Our target today is a DUF427 domain-containing protein from Bacteria, and the binder is a nanobody.

Target sequence: MRATFNGQTLAESDATVVVEGNHYFPPESVDWELLEATDTHTTCPWKGVASYWSVADAGPEAKDVAWAYPDPKDAAKEITNHVAFWRGVVVEP

Starting nanobody: QVQLVESGGGSVQAGGSLRLSCAASGYTSRINILGWFRQAPGKEREGVAALNTRDGSTYYADSVKGRFTVSLDNAKNTVYLQMNSLKPEDTALYYCAAKLAAYFSGLKAESFIYWGQGTQVTVSA

The structures and the binding effects alike are computed, not measured; plausible as they may be, they are predictions only.

The first edit is R30M. Residues are counted straight along each chain, not by an antibody scheme. R30 sits in CDR1, the first of the binder's three variable loops. Its side chain hydrogen-bonds to the backbone of the target's E33 and L35, and it also rests against E33. The variant ranks far lower, so the starting nanobody remains the working design. The model can't place M30 reliably. Methionine has neither the positive charge nor the hydrogen-bonding groups of arginine, which probably matters beside an acidic residue.

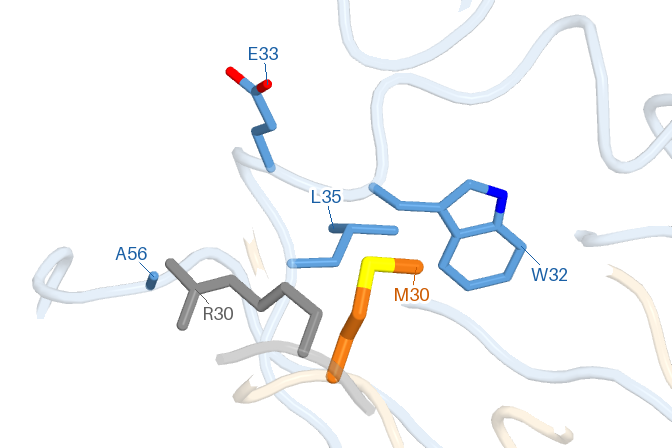
R30M, with the old side chain in gray, the new one in orange, and the target's W32, E33, L35 and A56 in blue. These views use one predicted model apiece and draw its polar contacts as dashes; some don't hold up in repeat predictions, and the text doesn't count them.

Now two edits together in CDR3, the long third loop: L100F and A101M. In the working design, L100 lies against the target's W32, and its neighbor A101 against W53. The model predicts a large loss, and we keep what we had. Neither new side chain gets a dependable position. Both are bulkier than the ones they replace, so crowding is a fair guess, but the pair can't tell us which edit does the harm.

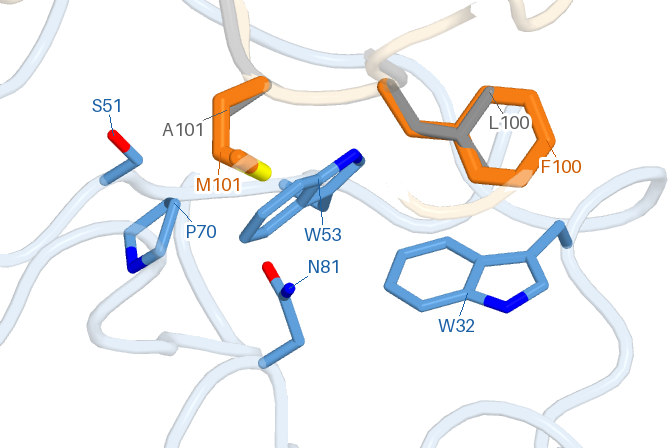
L100F and A101M, laid onto the earlier design's pose, with the target's W32, S51, W53, P70 and N81.

Back to CDR1 for Y27D. Y27 packs its ring against the target's E33. With aspartate there, the variant is expected to be a much weaker binder, and it is set aside. The predicted complex no longer holds together convincingly. The edit removes a large aromatic surface, and that loss is the likely problem.

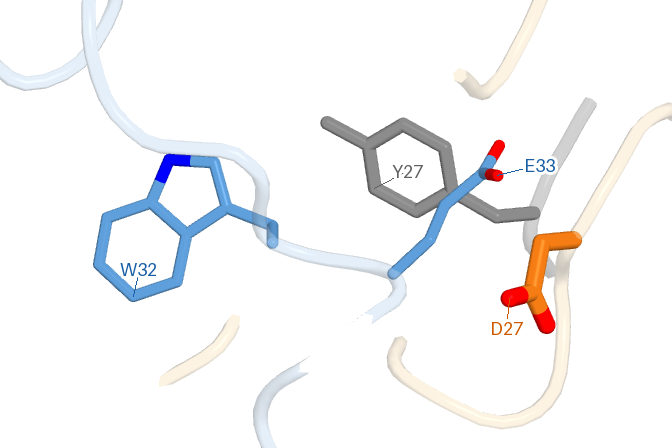
Y27D, shown with the target's W32 and E33.

Next comes CDR2, the second loop, and the edit R54K. R54 forms a salt bridge with the target's D39. Lysine is also positively charged, so this looks like a gentle swap. By the model, though, the variant is far less likely to bind, and the arginine stays. K54 has no trustworthy placement. Since the charge is the same, charge alone seems not to be enough; arginine's larger head group, with more hydrogen-bonding capacity, may be what counts.

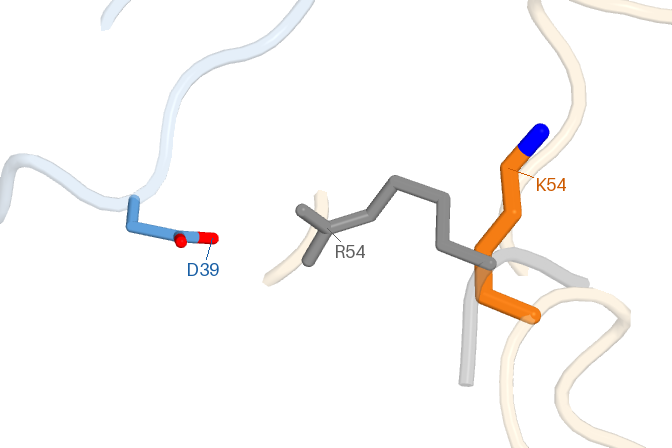
R54K, shown with the target's D39.

Two edits again, both in CDR3: S105P and S111A. S105 is only in glancing contact with the target's D71. S111 does more: its side chain hydrogen-bonds to the backbone of P70 and packs against that same proline. The variant ranks far lower and goes no further. No reliable interface emerges for either new residue. Alanine can't make the serine's side-chain hydrogen bond, which may contribute, but proline arrives at the same time, so the blame can't be divided.

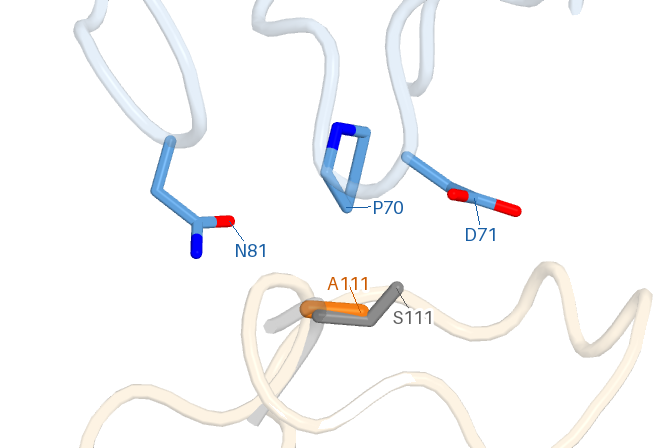
S111A, shown with the target's P70, D71 and N81.

Staying in CDR3, we try K108I. K108 lies against the target's D71 and forms a salt bridge with it. Isoleucine can keep the first of those but not the second. The variant ranks higher, and it becomes the working design. I108 still packs against D71, with the salt bridge gone. Perhaps a nonpolar side chain suits this spot better than a charged one, though the contacts themselves show a loss and don't explain the gain.

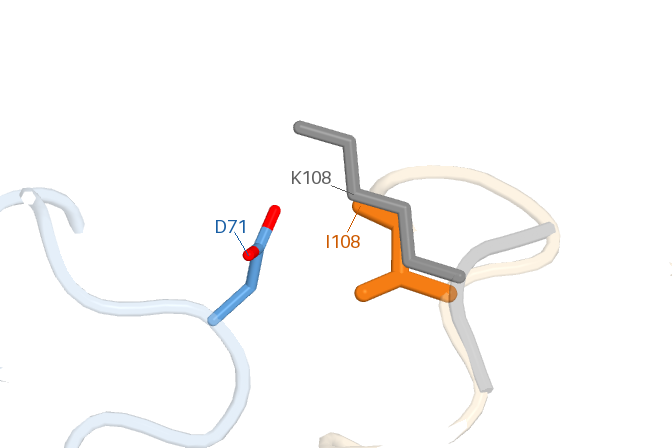
K108I, shown with the target's D71.

With I108 in place, the next edit is L100V. L100 still covers the target's W32. Valine is also nonpolar, just smaller. The model predicts a large loss, so leucine is kept. V100 has no dependable pose. The shorter side chain probably offers too little surface to the tryptophan.

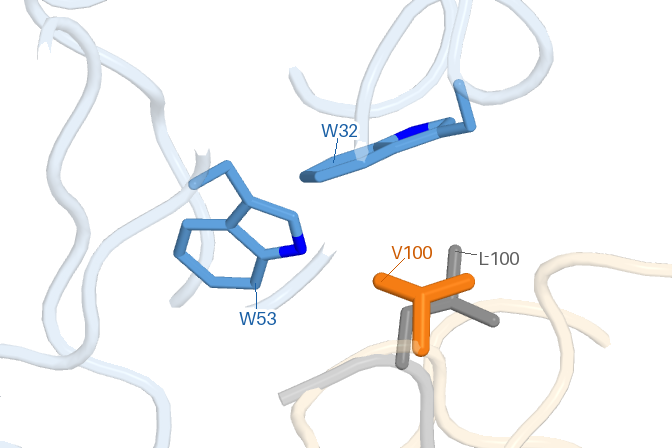
L100V, shown with the target's W32 and W53.

Then F112Y, near the end of CDR3. F112 makes only slight contact with the target's N81. The edit adds a single hydroxyl group to the ring. The variant is expected to be a far weaker binder, and the working design stands. The modelled interface becomes unreliable. So little contact is at stake that the target side doesn't explain it; the added polarity may be unwelcome where the phenylalanine sits.

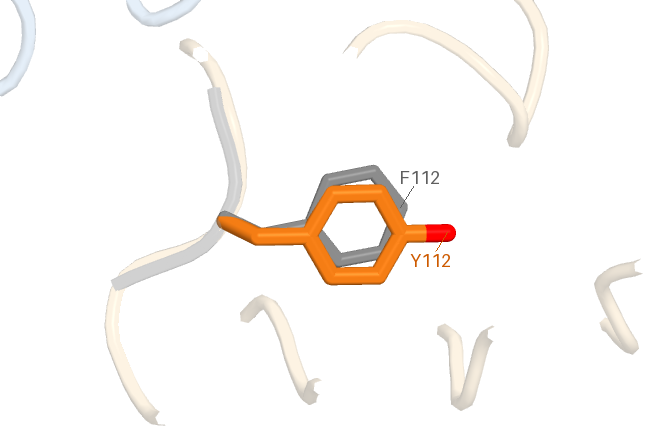
F112Y, laid onto the earlier design's pose, with no target residue close enough to be drawn.

The same edit returns with a companion: S105G and F112Y. S105 brushes the target's D71, and F112 brushes N81. By the model this variant is far less likely to bind, and neither edit is carried forward. Again there is no settled pose. F112Y brings a loss of this size by itself, so the pair says little about S105G, except that it doesn't rescue the tyrosine.

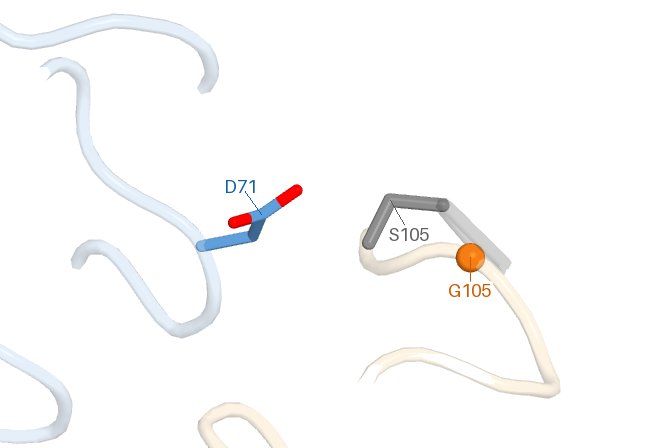
S105G, laid onto the earlier design's pose, with the target's D71.

Now A102F, in the middle of CDR3. A102 sits close to the target's A37, T38 and D39 but scarcely touches them. Phenylalanine offers far more surface. The variant ranks lower, a plain loss rather than a large one, and alanine stays. Here the model does give a clear picture: F102 packs against A37 and T38. K99 trades its contact with P70 for a salt bridge with D71, and S105 and S111 each hydrogen-bond to D71. That is more contact with a poorer ranking, and the contacts don't say why. The bulk of the ring may carry a cost they don't show.

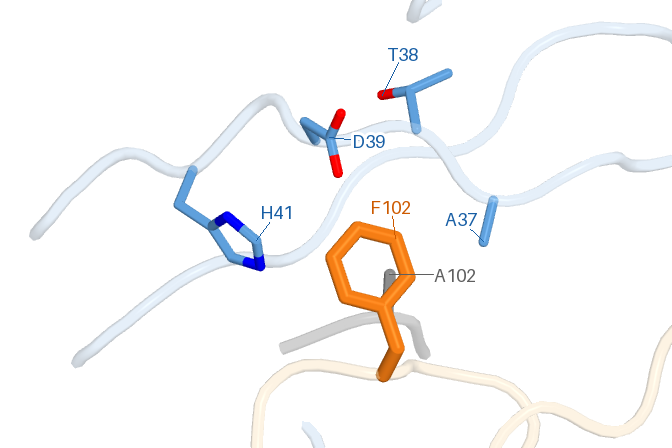
A102F, shown with the target's A37, T38, D39 and H41.

Two edits toward the end of CDR3: E110D and I113L. E110 uses its backbone to hydrogen-bond to the target's N81. I113 packs against W32 and N81. Both replacements are conservative: one acid for a shorter acid, one nonpolar side chain for another of the same size. The model predicts a gain, and both edits enter the working design. D110 keeps the backbone hydrogen bond. L113 keeps its two neighbors and adds P27. That extra nonpolar contact is a reasonable source of the gain, but the edits come together, so E110D may share in it.

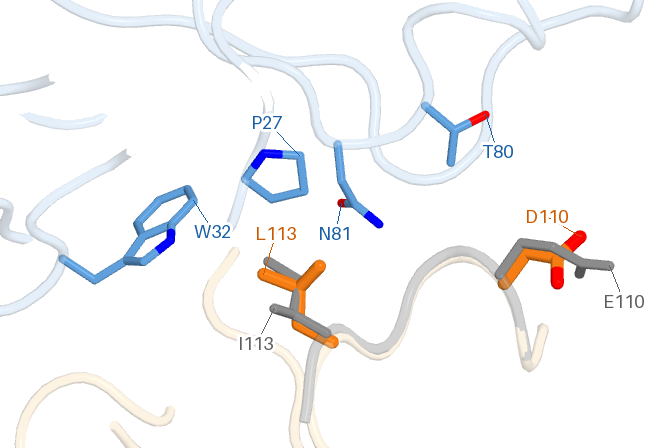
I113L and E110D, shown with the target's P27, W32, T80 and N81.

The next pair spans two loops: R54G in CDR2 and I108F in CDR3. In the current model R54 only grazes the target's A37, T38 and D39, while I108 packs against D71. The variant is expected to be a much weaker binder, and both original residues stay. Neither new residue is placed with confidence. Glycine has no side chain to offer D39, which fits the earlier trouble with lysine, but the larger ring at 108 could be just as responsible.

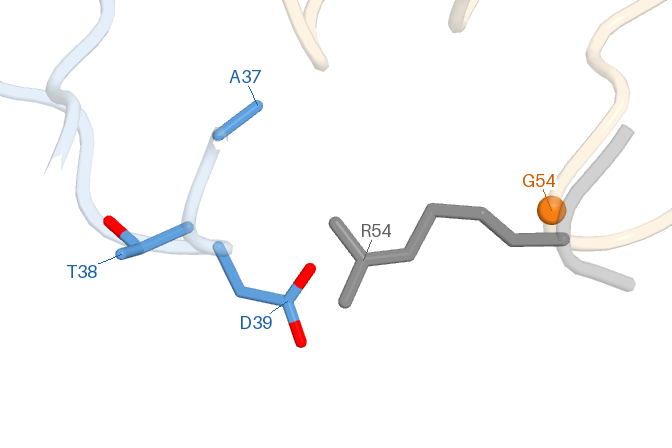
R54G, shown with the target's A37, T38 and D39.

K99L takes us to the start of CDR3. K99 rests against the target's P70. Leucine swaps a long charged side chain for a nonpolar one. The variant ranks higher, and it is the new working design. Curiously, L99 itself has no lasting contact with the target. The changes are elsewhere in the loop: S105 hydrogen-bonds to D71, while S111 hydrogen-bonds through its side chain to the backbone of P70 and through its own backbone to N81. Those bonds may account for the gain, though why this edit favors them isn't clear.

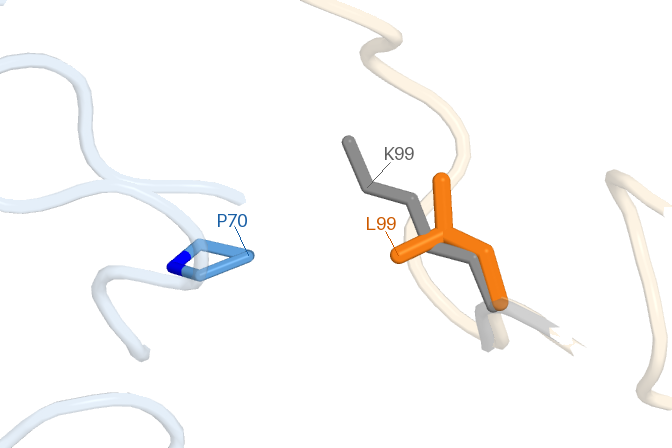
K99L, shown with the target's P70.

On that background come I108V and S111N. I108 packs against the target's D71. S111 has the two hydrogen bonds just described, plus packing against P70. The variant ranks far lower, so both residues remain as they were. The pose is lost. Valine is smaller than isoleucine, and asparagine is larger than serine; either mismatch could matter, and the pair doesn't separate them.

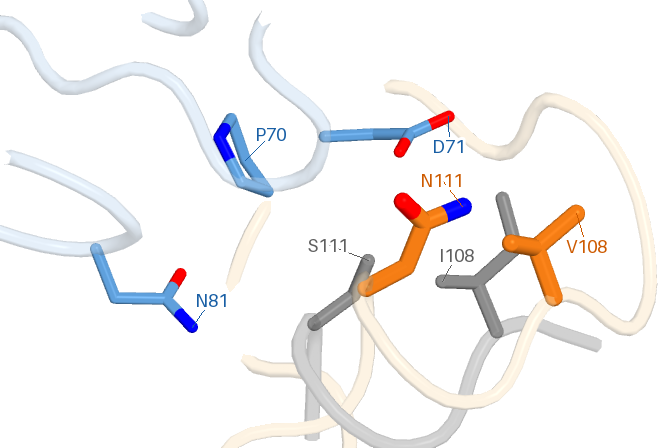
S111N and I108V, shown with the target's P70, D71 and N81.

Position 27 comes up again, now as Y27R. Y27 packs against the target's W32 and E33. Arginine brings a positive charge toward that glutamate, which sounds attractive. By the model, the variant is far less likely to bind, and the tyrosine stays. R27 finds no convincing place. Aspartate and arginine carry opposite charges and both fail here; what both lack is the aromatic ring, so the ring is probably what matters.

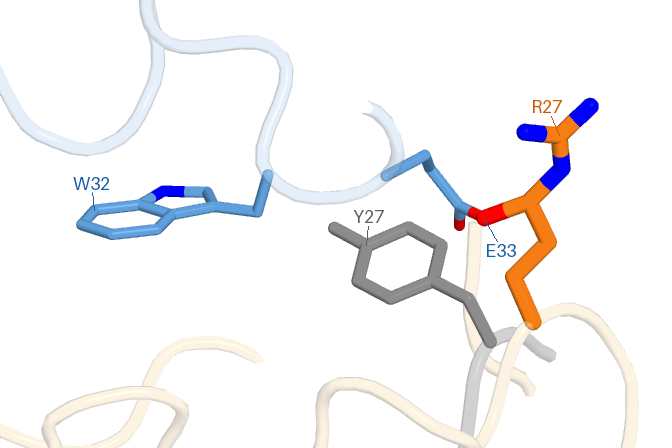
Y27R, shown with the target's W32 and E33.

Now L113N. L113 packs against the target's P27, W32 and N81. Asparagine is polar, and could in principle suit N81. The model predicts a large loss, and the leucine is retained. N113 has no reliable pose. A polar side chain is likely a poor partner for the proline and the tryptophan.

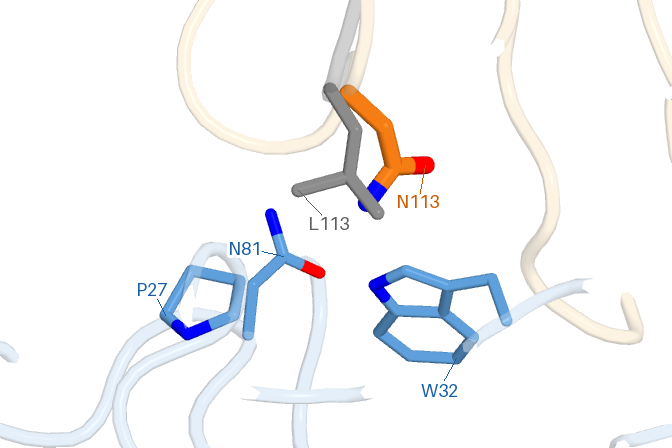
L113N, laid onto the earlier design's pose, with the target's P27, W32 and N81.

L100V gets a second hearing, now in the improved background. L100 is still packed against the target's W32. The variant is expected to be a far weaker binder, so the leucine stays once more. This time the model does place V100, and it still touches W32. The listed contact therefore doesn't explain the drop; less nonpolar surface over the tryptophan is the likeliest reason, as before.

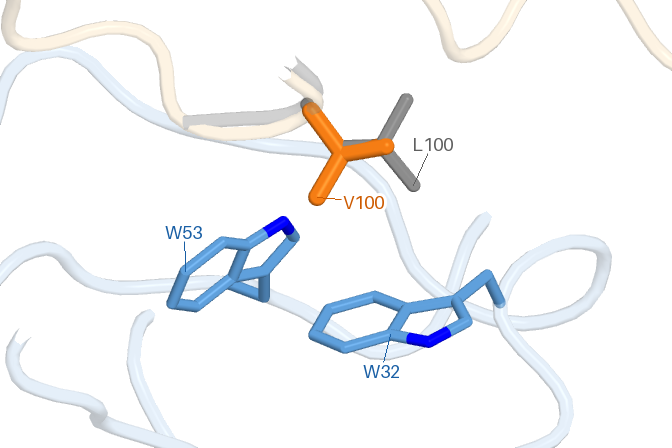
L100V in the later background, shown with the target's W32 and W53.

And L113F. L113 covers the target's P27, W32 and N81. Phenylalanine is nonpolar too, but larger and aromatic. The variant ranks far lower, and the working design is unchanged. F113 packs against P27 and E28, giving up W32 and N81. A102 picks up contact with A37, while S105 loses its hydrogen bond to D71. The larger ring probably doesn't fit where leucine does.

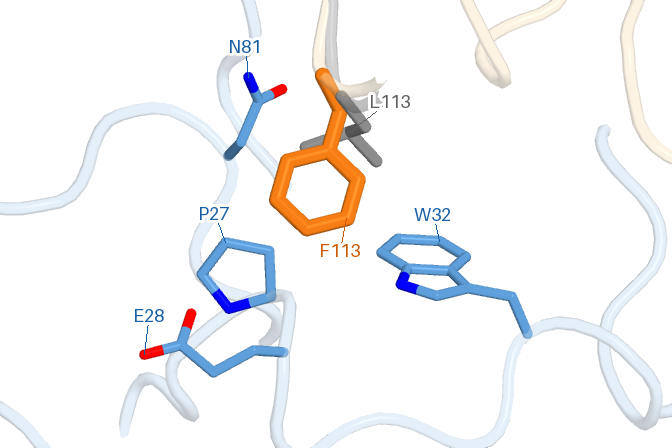
L113F, shown with the target's P27, E28, W32 and N81.

The best design overall is therefore the one that carries K108I, E110D, I113L and K99L.

Final nanobody: QVQLVESGGGSVQAGGSLRLSCAASGYTSRINILGWFRQAPGKEREGVAALNTRDGSTYYADSVKGRFTVSLDNAKNTVYLQMNSLKPEDTALYYCAALLAAYFSGLIADSFLYWGQGTQVTVSA

It ranks far higher than the starting nanobody, and the model is moderately confident in its interface.

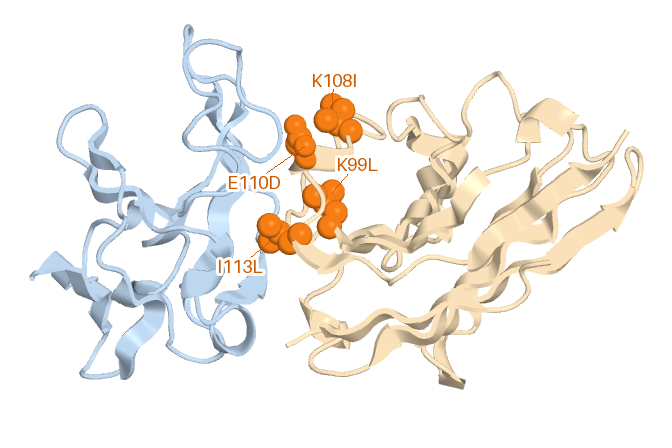
The whole final complex, with the target in pale blue, the binder in pale orange, and the side chains that differ from the start as orange spheres.

So what does this target want, as far as the predictions go? Around W32 and P27, they favor nonpolar side chains of a particular size. Leucine is the best choice tried at 100, where valine fails twice and phenylalanine fails alongside another edit. Leucine also serves at 113, where asparagine and phenylalanine both fail; its advantage over isoleucine is less certain, because it arrived with E110D.

Beside E33, keep the aromatic ring of Y27 and the arginine at 30. Facing D39, keep arginine at 54; even lysine is predicted to be a poor substitute.

Near P70 and D71, more charge isn't automatically better. Replacing lysine with a nonpolar residue helps at both 99 and 108, despite the acid nearby. S111 looks valuable for its hydrogen bonds, but both edits there came with partners, so that lesson is tentative.

Finally, be wary of adding bulk at 102 or a hydroxyl group at 112. Slight contact with the target doesn't make a position free to change, and added contact doesn't guarantee a better predicted binder.